# Swapping residues in a nanobody against HesB

The target is the Fe-S cluster assembly protein HesB from Bacilli.

Target sequence: MNITNEAIDFMKDALVEEEIKSVRICTEAGCCGPTLGLIVAAPEATDDVKDFNGLTFAVANDAEAMAENVTLDVESTEDGVSLVLRGLQQTC

Starting nanobody, numbered sequentially along the chain: QVQLQESGGGLVQAGGSLRLSCAASGIISGLNRWAWYRQTPGKQRERIAIISSGGKTSYVDSVKGRFTISRDDAKNTMYLQMNSLIPEDTAVYYCNLVVSAPFTFQKFWGRGTQVTVSS

Predicted starting complex, target first:
């Protein structure tokens, strides 16, 4: 999984003064079958874990294949800035 | 869709006080962290106070002991109480909200409110 510097900075900013300093990529149910979710949660025992200067980033074992060529980025919206997953495929 | 609106800015004499408010319209769900930023012309926007979802606060040194950030989740509103104002506090003050929910990580900005402190 690729993560832009902008996305790292966004996630670090989102968690300033929060007790938990970790984000987890996991599988979630979607309308077209499983998709990726991003949650504020501690790593689980089998996660692939990386540290980005105080941000803990975990990819769930069952999400690794889906996440392999996905980029976590930021995108400007009408009302602000959002995290987005680029390159995530869906078959609806 | 979340929109932020600041209020309470204006002109005040040095040593005076102001209370800024920032109200959010729309639905806010999940973890949400508020912050106040300020900007003087020609400088980068500076984060001066932050309040976490759990109510933990932090401040830059230049405002500690003078400014107090607070939140009222029932009203979707954040406040900044500014006491003992000095001319160096003159700036545009911006409200910032970051929402972290499953599938939704978004950052919102207000339009800003001018605070002018005269000597």
């Amino acid at each position: 999984m690729n993560i832009t510097n902008e996305a790292i900075d966004f996630m670090k900013d989102a968690l300033v003064e929060e007790e938990i300093k970790s984000v987890r990529i996991c599988t979630e149910a979607g309308c077209c079958g499983p998709t990726l979710g991003l949650i504020v949660a501690a790593p689980e025992a089998t996660d692939d874990v990386k540290d980005f200067n105080g941000l803990t980033f975990a990819v769930a074992n069952d999400a690794e294949a889906m996440a392999e060529n996905v980029t976590l980025d930021v995108e400007s919206t009408e009302d602000g800035v959002s995290l987005v997953l680029r390159g995530l495929q869906q078959t609806c | 869709q979340v929109q932020l609106q600041e209020s309470g800015g204006g002109l005040v004499q040095a040593g005076g006080s102001l209370r800024l408010s920032c109200a959010a319209s729309g639905i806010i769900s999940g973890l949400n962290r508020w912050a106040w930023y300020r900007q003087t012309p020609g400088k980068q926007r500076e984060r001066i106070a932050i309040i976490s979802s759990g109510g933990k606060t932090s401040y830059v040194d230049s405002v500690k002991g003078r400014f107090t950030i607070s939140r009222d989740d029932a009203k979707n509103t954040m406040y900044l109480q500014m006491n003992s104002l000095i001319p160096e506090d003159t700036a545009v003050y911006y409200c910032n909200l970051v929402v972290s929910a499953p599938f939704t990580f978004q950052k919102f900005w207000g339009r800003g409110t001018q605070v002018t402190v005269s000597s």

None of these binders has been made or assayed, so every structure and binding effect is a prediction.

## Mutant 1: P102S and Q106T

Is the P102S/Q106T mutant a predicted improvement over the starting nanobody for binding HesB?

Prediction: No, it's on par. In the binder's CDR3 loop, P102 rests against target I39, whereas serine only grazes target L38 and I39. T106 keeps glutamine's hydrogen bond to target S82 but loses its packing there. The starting design remains the current lead.

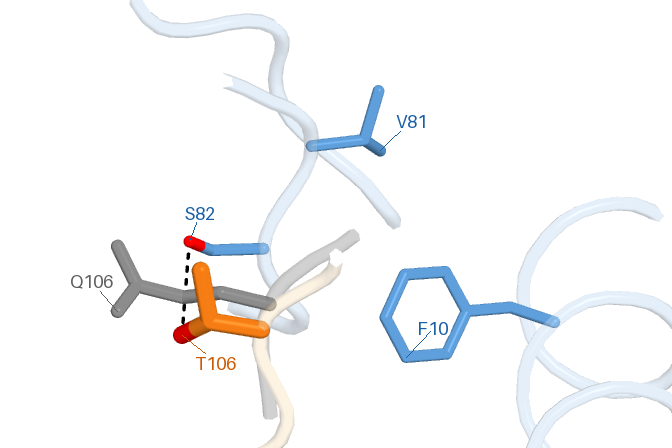
Q106T beside target F10, V81 and S82, with the old side chain gray, the new one orange and target residues blue. Each close-up shows one of several predicted models, with close polar atoms joined by dashes; only those that persist from model to model count as bonds in the text.

## Mutant 2: P102I and K107G

Is the P102I/K107G mutant expected to bind worse than the current lead?

Prediction: No, they're comparable, and the lead stays. I102 merely brushes the target around I39. Further along CDR3, glycine gives up lysine's salt bridge to target D13 and its packing against target F10, but keeps the backbone hydrogen bond with target V81. New contacts, including a hydrogen bond from binder T104 to the target L83 backbone, may compensate.

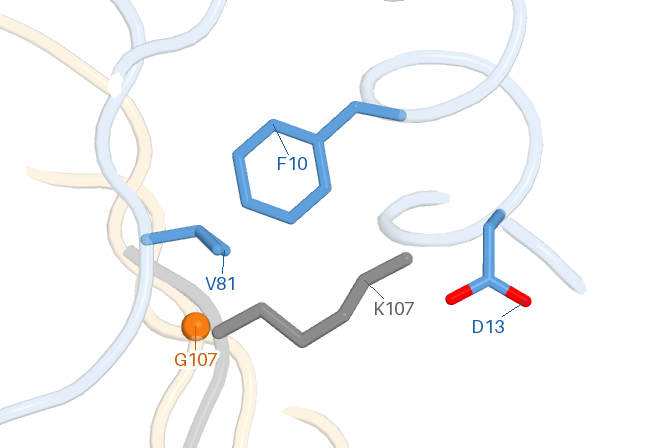
K107G with target F10, D13 and V81.

## Mutant 3: R33F

Does R33F leave predicted binding increased, decreased or unchanged?

Prediction: Greatly decreased. R33 in CDR1 forms a salt bridge with target D13 and hydrogen-bonds to its backbone. A phenylalanine side chain can do neither, a plausible cause, although the mutant has no reliable modelled pose to confirm it.

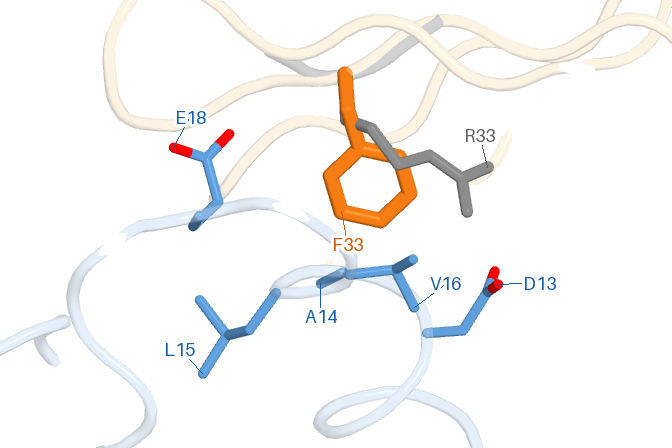
R33F laid onto the earlier design's pose, near target D13, A14, L15, V16 and E18.

## Mutant 4: R33Y

Does R33Y improve on the current lead's modelled binding?

Prediction: No, it's a large step backward. Tyrosine can donate a hydrogen bond, but it lacks arginine's positive charge for target D13. This mutant cannot be placed with confidence either, so a need for that charge remains an inference.

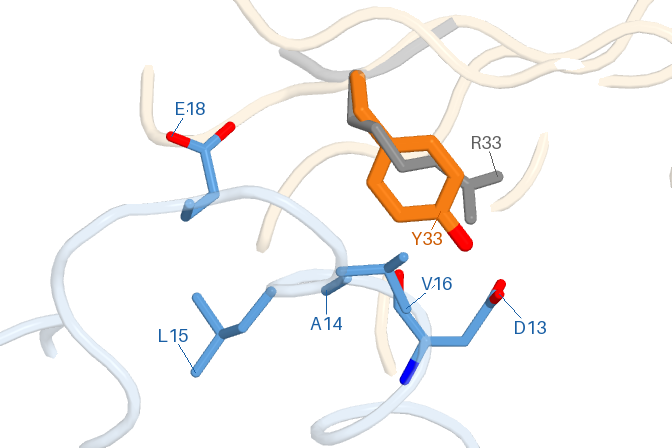
R33Y superimposed on the earlier design's pose, with target D13, A14, L15, V16 and E18.

## Mutant 5: K56R

Is the K56R mutant predicted to bind worse than the current lead?

Prediction: No, they're comparable. K56 in CDR2 lies against target E17 and forms a salt bridge with it. Arginine loses the packing but pairs with both E17 and E19 of the target. Either positive side chain seems to suit this acidic patch, and the lead keeps lysine.

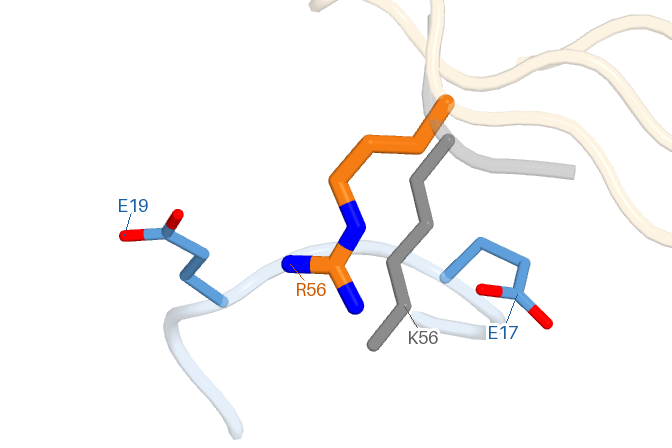
K56R with target E17 and E19.

## Mutant 6: S58G and S100G

Is computed binding increased, decreased or unchanged by S58G with S100G?

Prediction: Decreased. S58 in CDR2 touches and hydrogen-bonds to target E17, while S100 in CDR3 only skims target A14 and V40. Glycines remove both hydroxyls and may loosen the backbone. The mutant's pose is uncertain, and neither swap can be blamed individually.

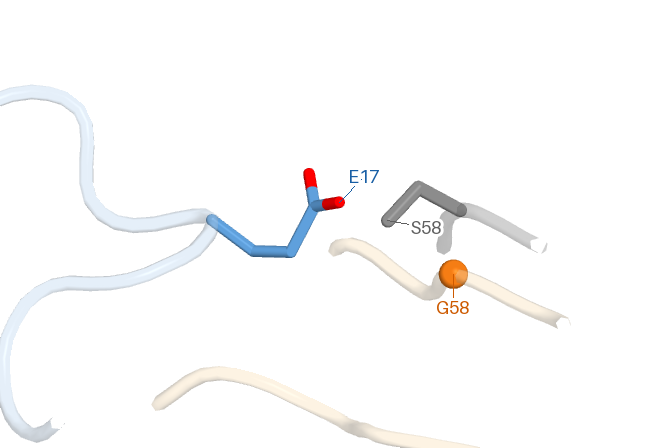
S58G next to target E17.

## Mutant 7: S100I

Is S100I a predicted improvement over the current lead?

Prediction: No, it's on par, so serine stays. Isoleucine settles against target A14 and V40, which serine scarcely reaches. However, binder F103 loses its packing on target G37, and binder F105 its packing on target V40. The gains and losses may cancel.

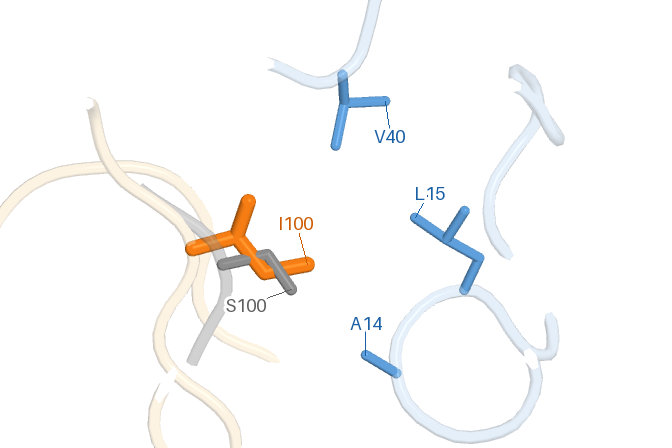
S100I with target A14, L15 and V40.

## Mutant 8: K56Y

Is the K56Y mutant's expected binding worse than the current lead's?

Prediction: Yes, worse. Tyrosine leans on target E19 and hydrogen-bonds to it, but lysine's salt bridge and packing with target E17 disappear. Since arginine is tolerated here, the missing positive charge is the likely cost.

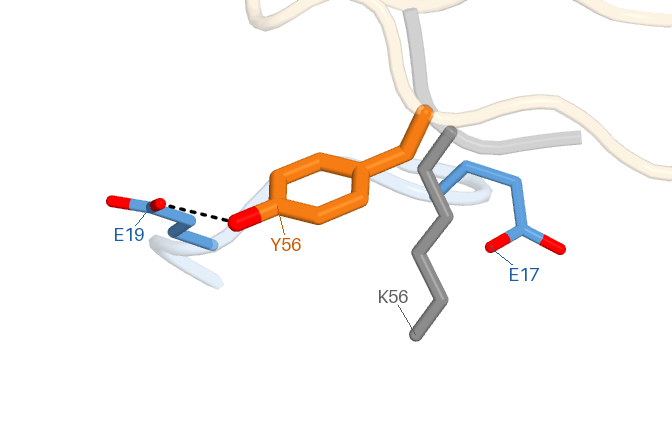
K56Y with target E17 and E19.

## Mutant 9: V98I

Does V98I leave modelled binding increased, decreased or unchanged?

Prediction: Increased. V98 in CDR3 contacts target A14. With one more carbon, isoleucine also reaches F10 and D13, apparently fitting this face of the target helix more fully. Elsewhere, binder T104 gains a hydrogen bond to the target L83 backbone and binder F105 gains packing, while binder P102 and Q106 lose some. This mutant becomes the current lead.

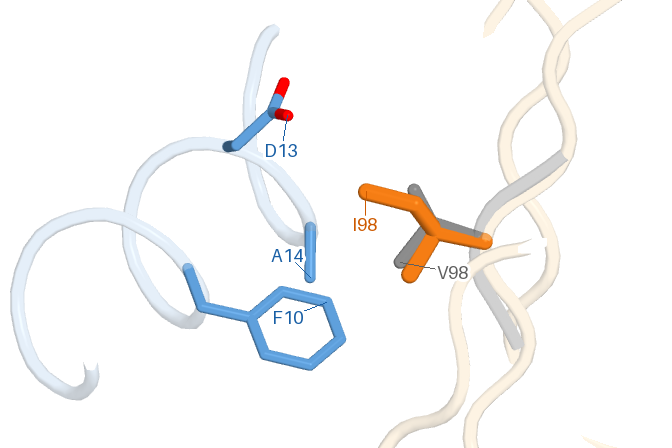
V98I with target F10, D13 and A14.

## Mutant 10: F103H and F108M

Does adding F103H and F108M improve the current lead's predicted binding?

Prediction: Yes, it's an improvement. F103 in CDR3 lies against target E28 and G37. Histidine keeps the E28 contact and adds a hydrogen bond to it, as suits a polar ring beside a carboxylate. M108 makes only glancing contact with target D79, where F108 packs. The new bond may help, but the two effects cannot be separated. Both swaps join V98I in the lead.

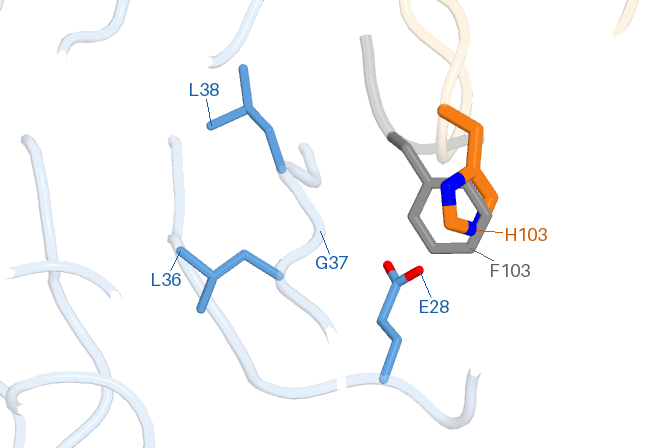
F103H with target E28, L36, G37 and L38.

## Mutant 11: K107F

Is the K107F mutant computed to bind worse than the current lead?

Prediction: Yes, far worse. Phenylalanine preserves lysine's contacts with target F10 and V81 but drops the salt bridge to target D13. Charge alone seems insufficient to explain this, since the earlier K107G double mutant loses that bridge and holds level. Here binder I98 also loses its packing against target F10 and D13, so the bulky ring may disturb its neighbours.

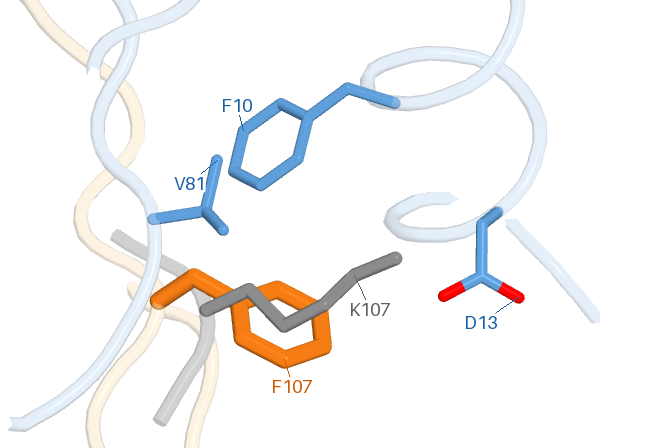
K107F with target F10, D13 and V81.

## Mutant 12: S58R

Is predicted binding increased, decreased or unchanged by S58R?

Prediction: Essentially unchanged. Arginine exchanges serine's hydrogen bond to target E17 for a salt bridge and keeps the packing. The cost of desolvating and ordering a long side chain may offset the added attraction. The lead retains serine.

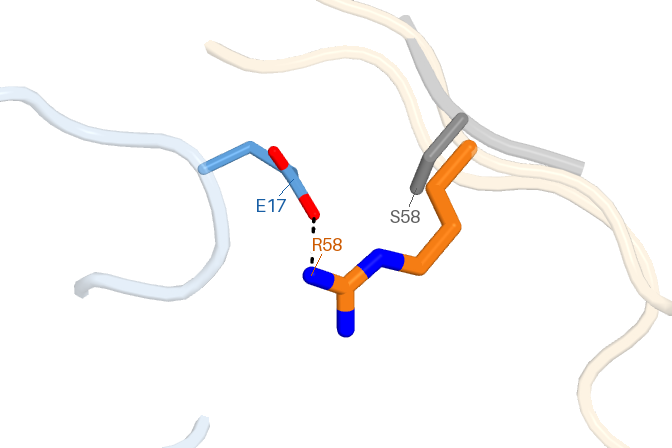
S58R next to target E17.

## Mutant 13: L31Y and S58R

Is the L31Y/S58R mutant an expected improvement over the current lead?

Prediction: No, it's a step backward. L31 in CDR1 touches target E18 and V40. Tyrosine keeps both, reaches target A14, and hydrogen-bonds to E18 and the A14 backbone, while R58 again pairs with target E17. However, binder I98 loses its packing on target F10, and binder H103 its hydrogen bond to target E28. Because S58R alone is neutral, suspicion falls on tyrosine or the combination.

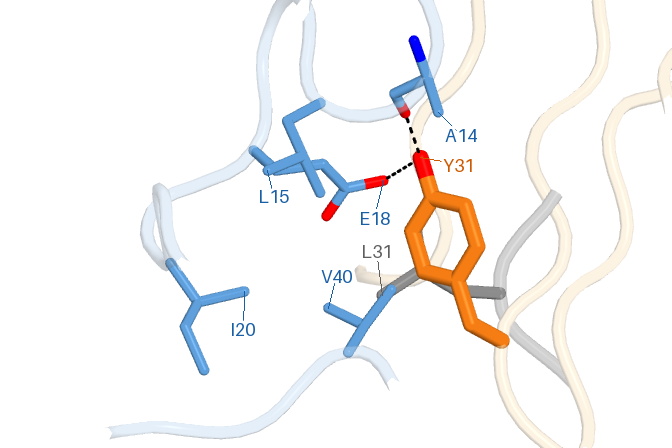
L31Y with target A14, L15, E18, I20 and V40.

## Mutant 14: L31D

Is the L31D mutant modelled as a worse binder than the current lead?

Prediction: Yes, worse. Aspartate surrenders leucine's packing against target E18 and V40 and finds no lasting contact of its own. A short, negative side chain is probably a poor match for both the glutamate and the nonpolar valine.

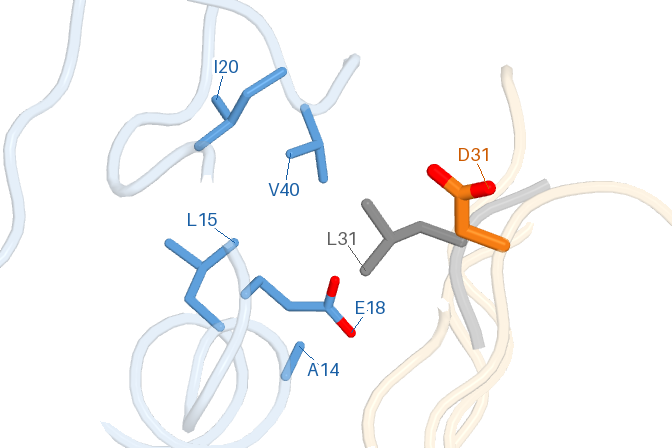
L31D with target A14, L15, E18, I20 and V40.

## Mutant 15: R33H and H103R

Do R33H and H103R together leave computed binding increased, decreased or unchanged?

Prediction: Sharply decreased. H33 touches target A14 and hydrogen-bonds to its backbone, but arginine's salt bridge to target D13 is gone. R103 replaces a hydrogen bond to target E28 with a salt bridge, and binder I98 slips off target F10. The earlier R33 mutants point to position 33 as the cause, though H103R is never tried alone.

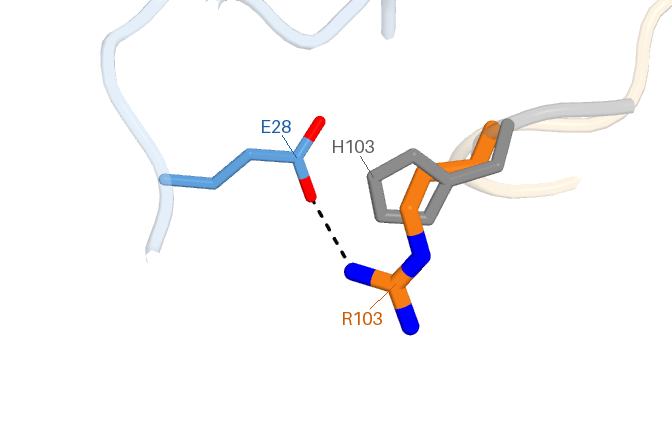
H103R next to target E28.

## Mutant 16: L31F

Is L31F a predicted improvement over the current lead for binding HesB?

Prediction: Yes, an improvement. Phenylalanine retains leucine's contacts with target E18 and V40 and extends to target A14. Binder R33 now also touches that alanine, and the binder G54 backbone hydrogen-bonds to target E18. A ring appears to fill this site well, which suggests that tyrosine's hydroxyl is a liability in mutant 13. L31F is carried into the lead.

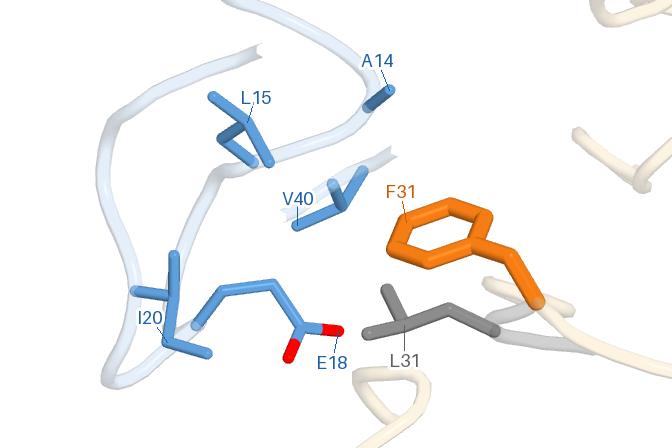
L31F with target A14, L15, E18, I20 and V40.

## Mutant 17: Q106T

Is the Q106T mutant expected to bind worse than the current lead?

Prediction: No, they're comparable. Threonine maintains the hydrogen bond to target S82 without glutamine's packing, so that packing seems to matter little. The lead keeps glutamine.

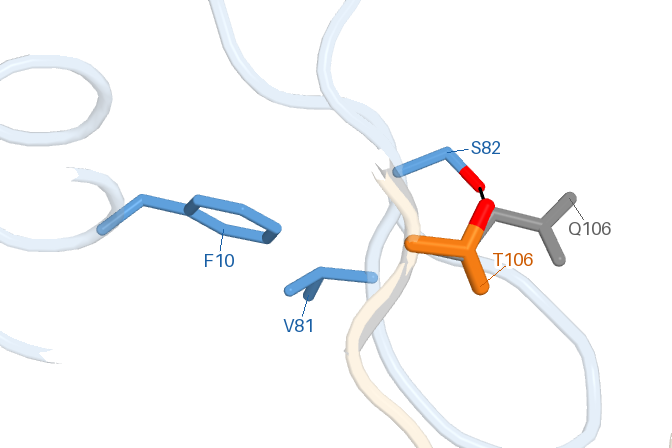
Q106T with target F10, V81 and S82.

## What HesB asks of a binder

The best design carries L31F, V98I, F103H and F108M. It is predicted to bind far better than the starting nanobody, with a confidently modelled interface.

Final sequence: QVQLQESGGGLVQAGGSLRLSCAASGIISGFNRWAWYRQTPGKQRERIAIISSGGKTSYVDSVKGRFTISRDDAKNTMYLQMNSLIPEDTAVYYCNLIVSAPHTFQKMWGRGTQVTVSS

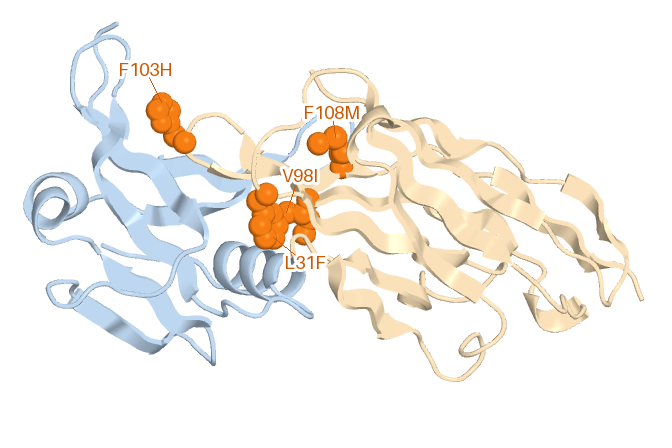
The whole final complex, with the target pale blue, the binder pale orange and side chains that differ from the start as orange spheres.

The predictions favor positive charge facing the target's acidic residues. Binder R33, R47 and K107 all pair with target D13, and every mutant that replaces R33 fares far worse. At target E17, lysine or arginine serves at binder position 56, and serine or arginine at 58. The backbone of binder S53 and G54 hydrogen-bonds to target E18.

Around target A14, they favor larger nonpolar side chains at two binder positions: phenylalanine at 31 and isoleucine at 98. Along the target's strands, binder H103, F105 and K107 form backbone hydrogen bonds with target L38, L83 and V81 respectively. Binder F105 also nestles among hydrophobic residues including target F10, M11 and V40, though no swap tests it. Histidine at 103, facing target E28, is favored jointly with methionine at 108, while positions 102 and 106 tolerate the swaps tried.

The predictions disfavor aromatic replacements for binder R33, K56 and K107, aspartate and probably tyrosine at 31, and glycines at 58 and 100 together. Added contacts appear most useful when the salt bridges to target D13 and E17 and the packing against the target helix stay intact.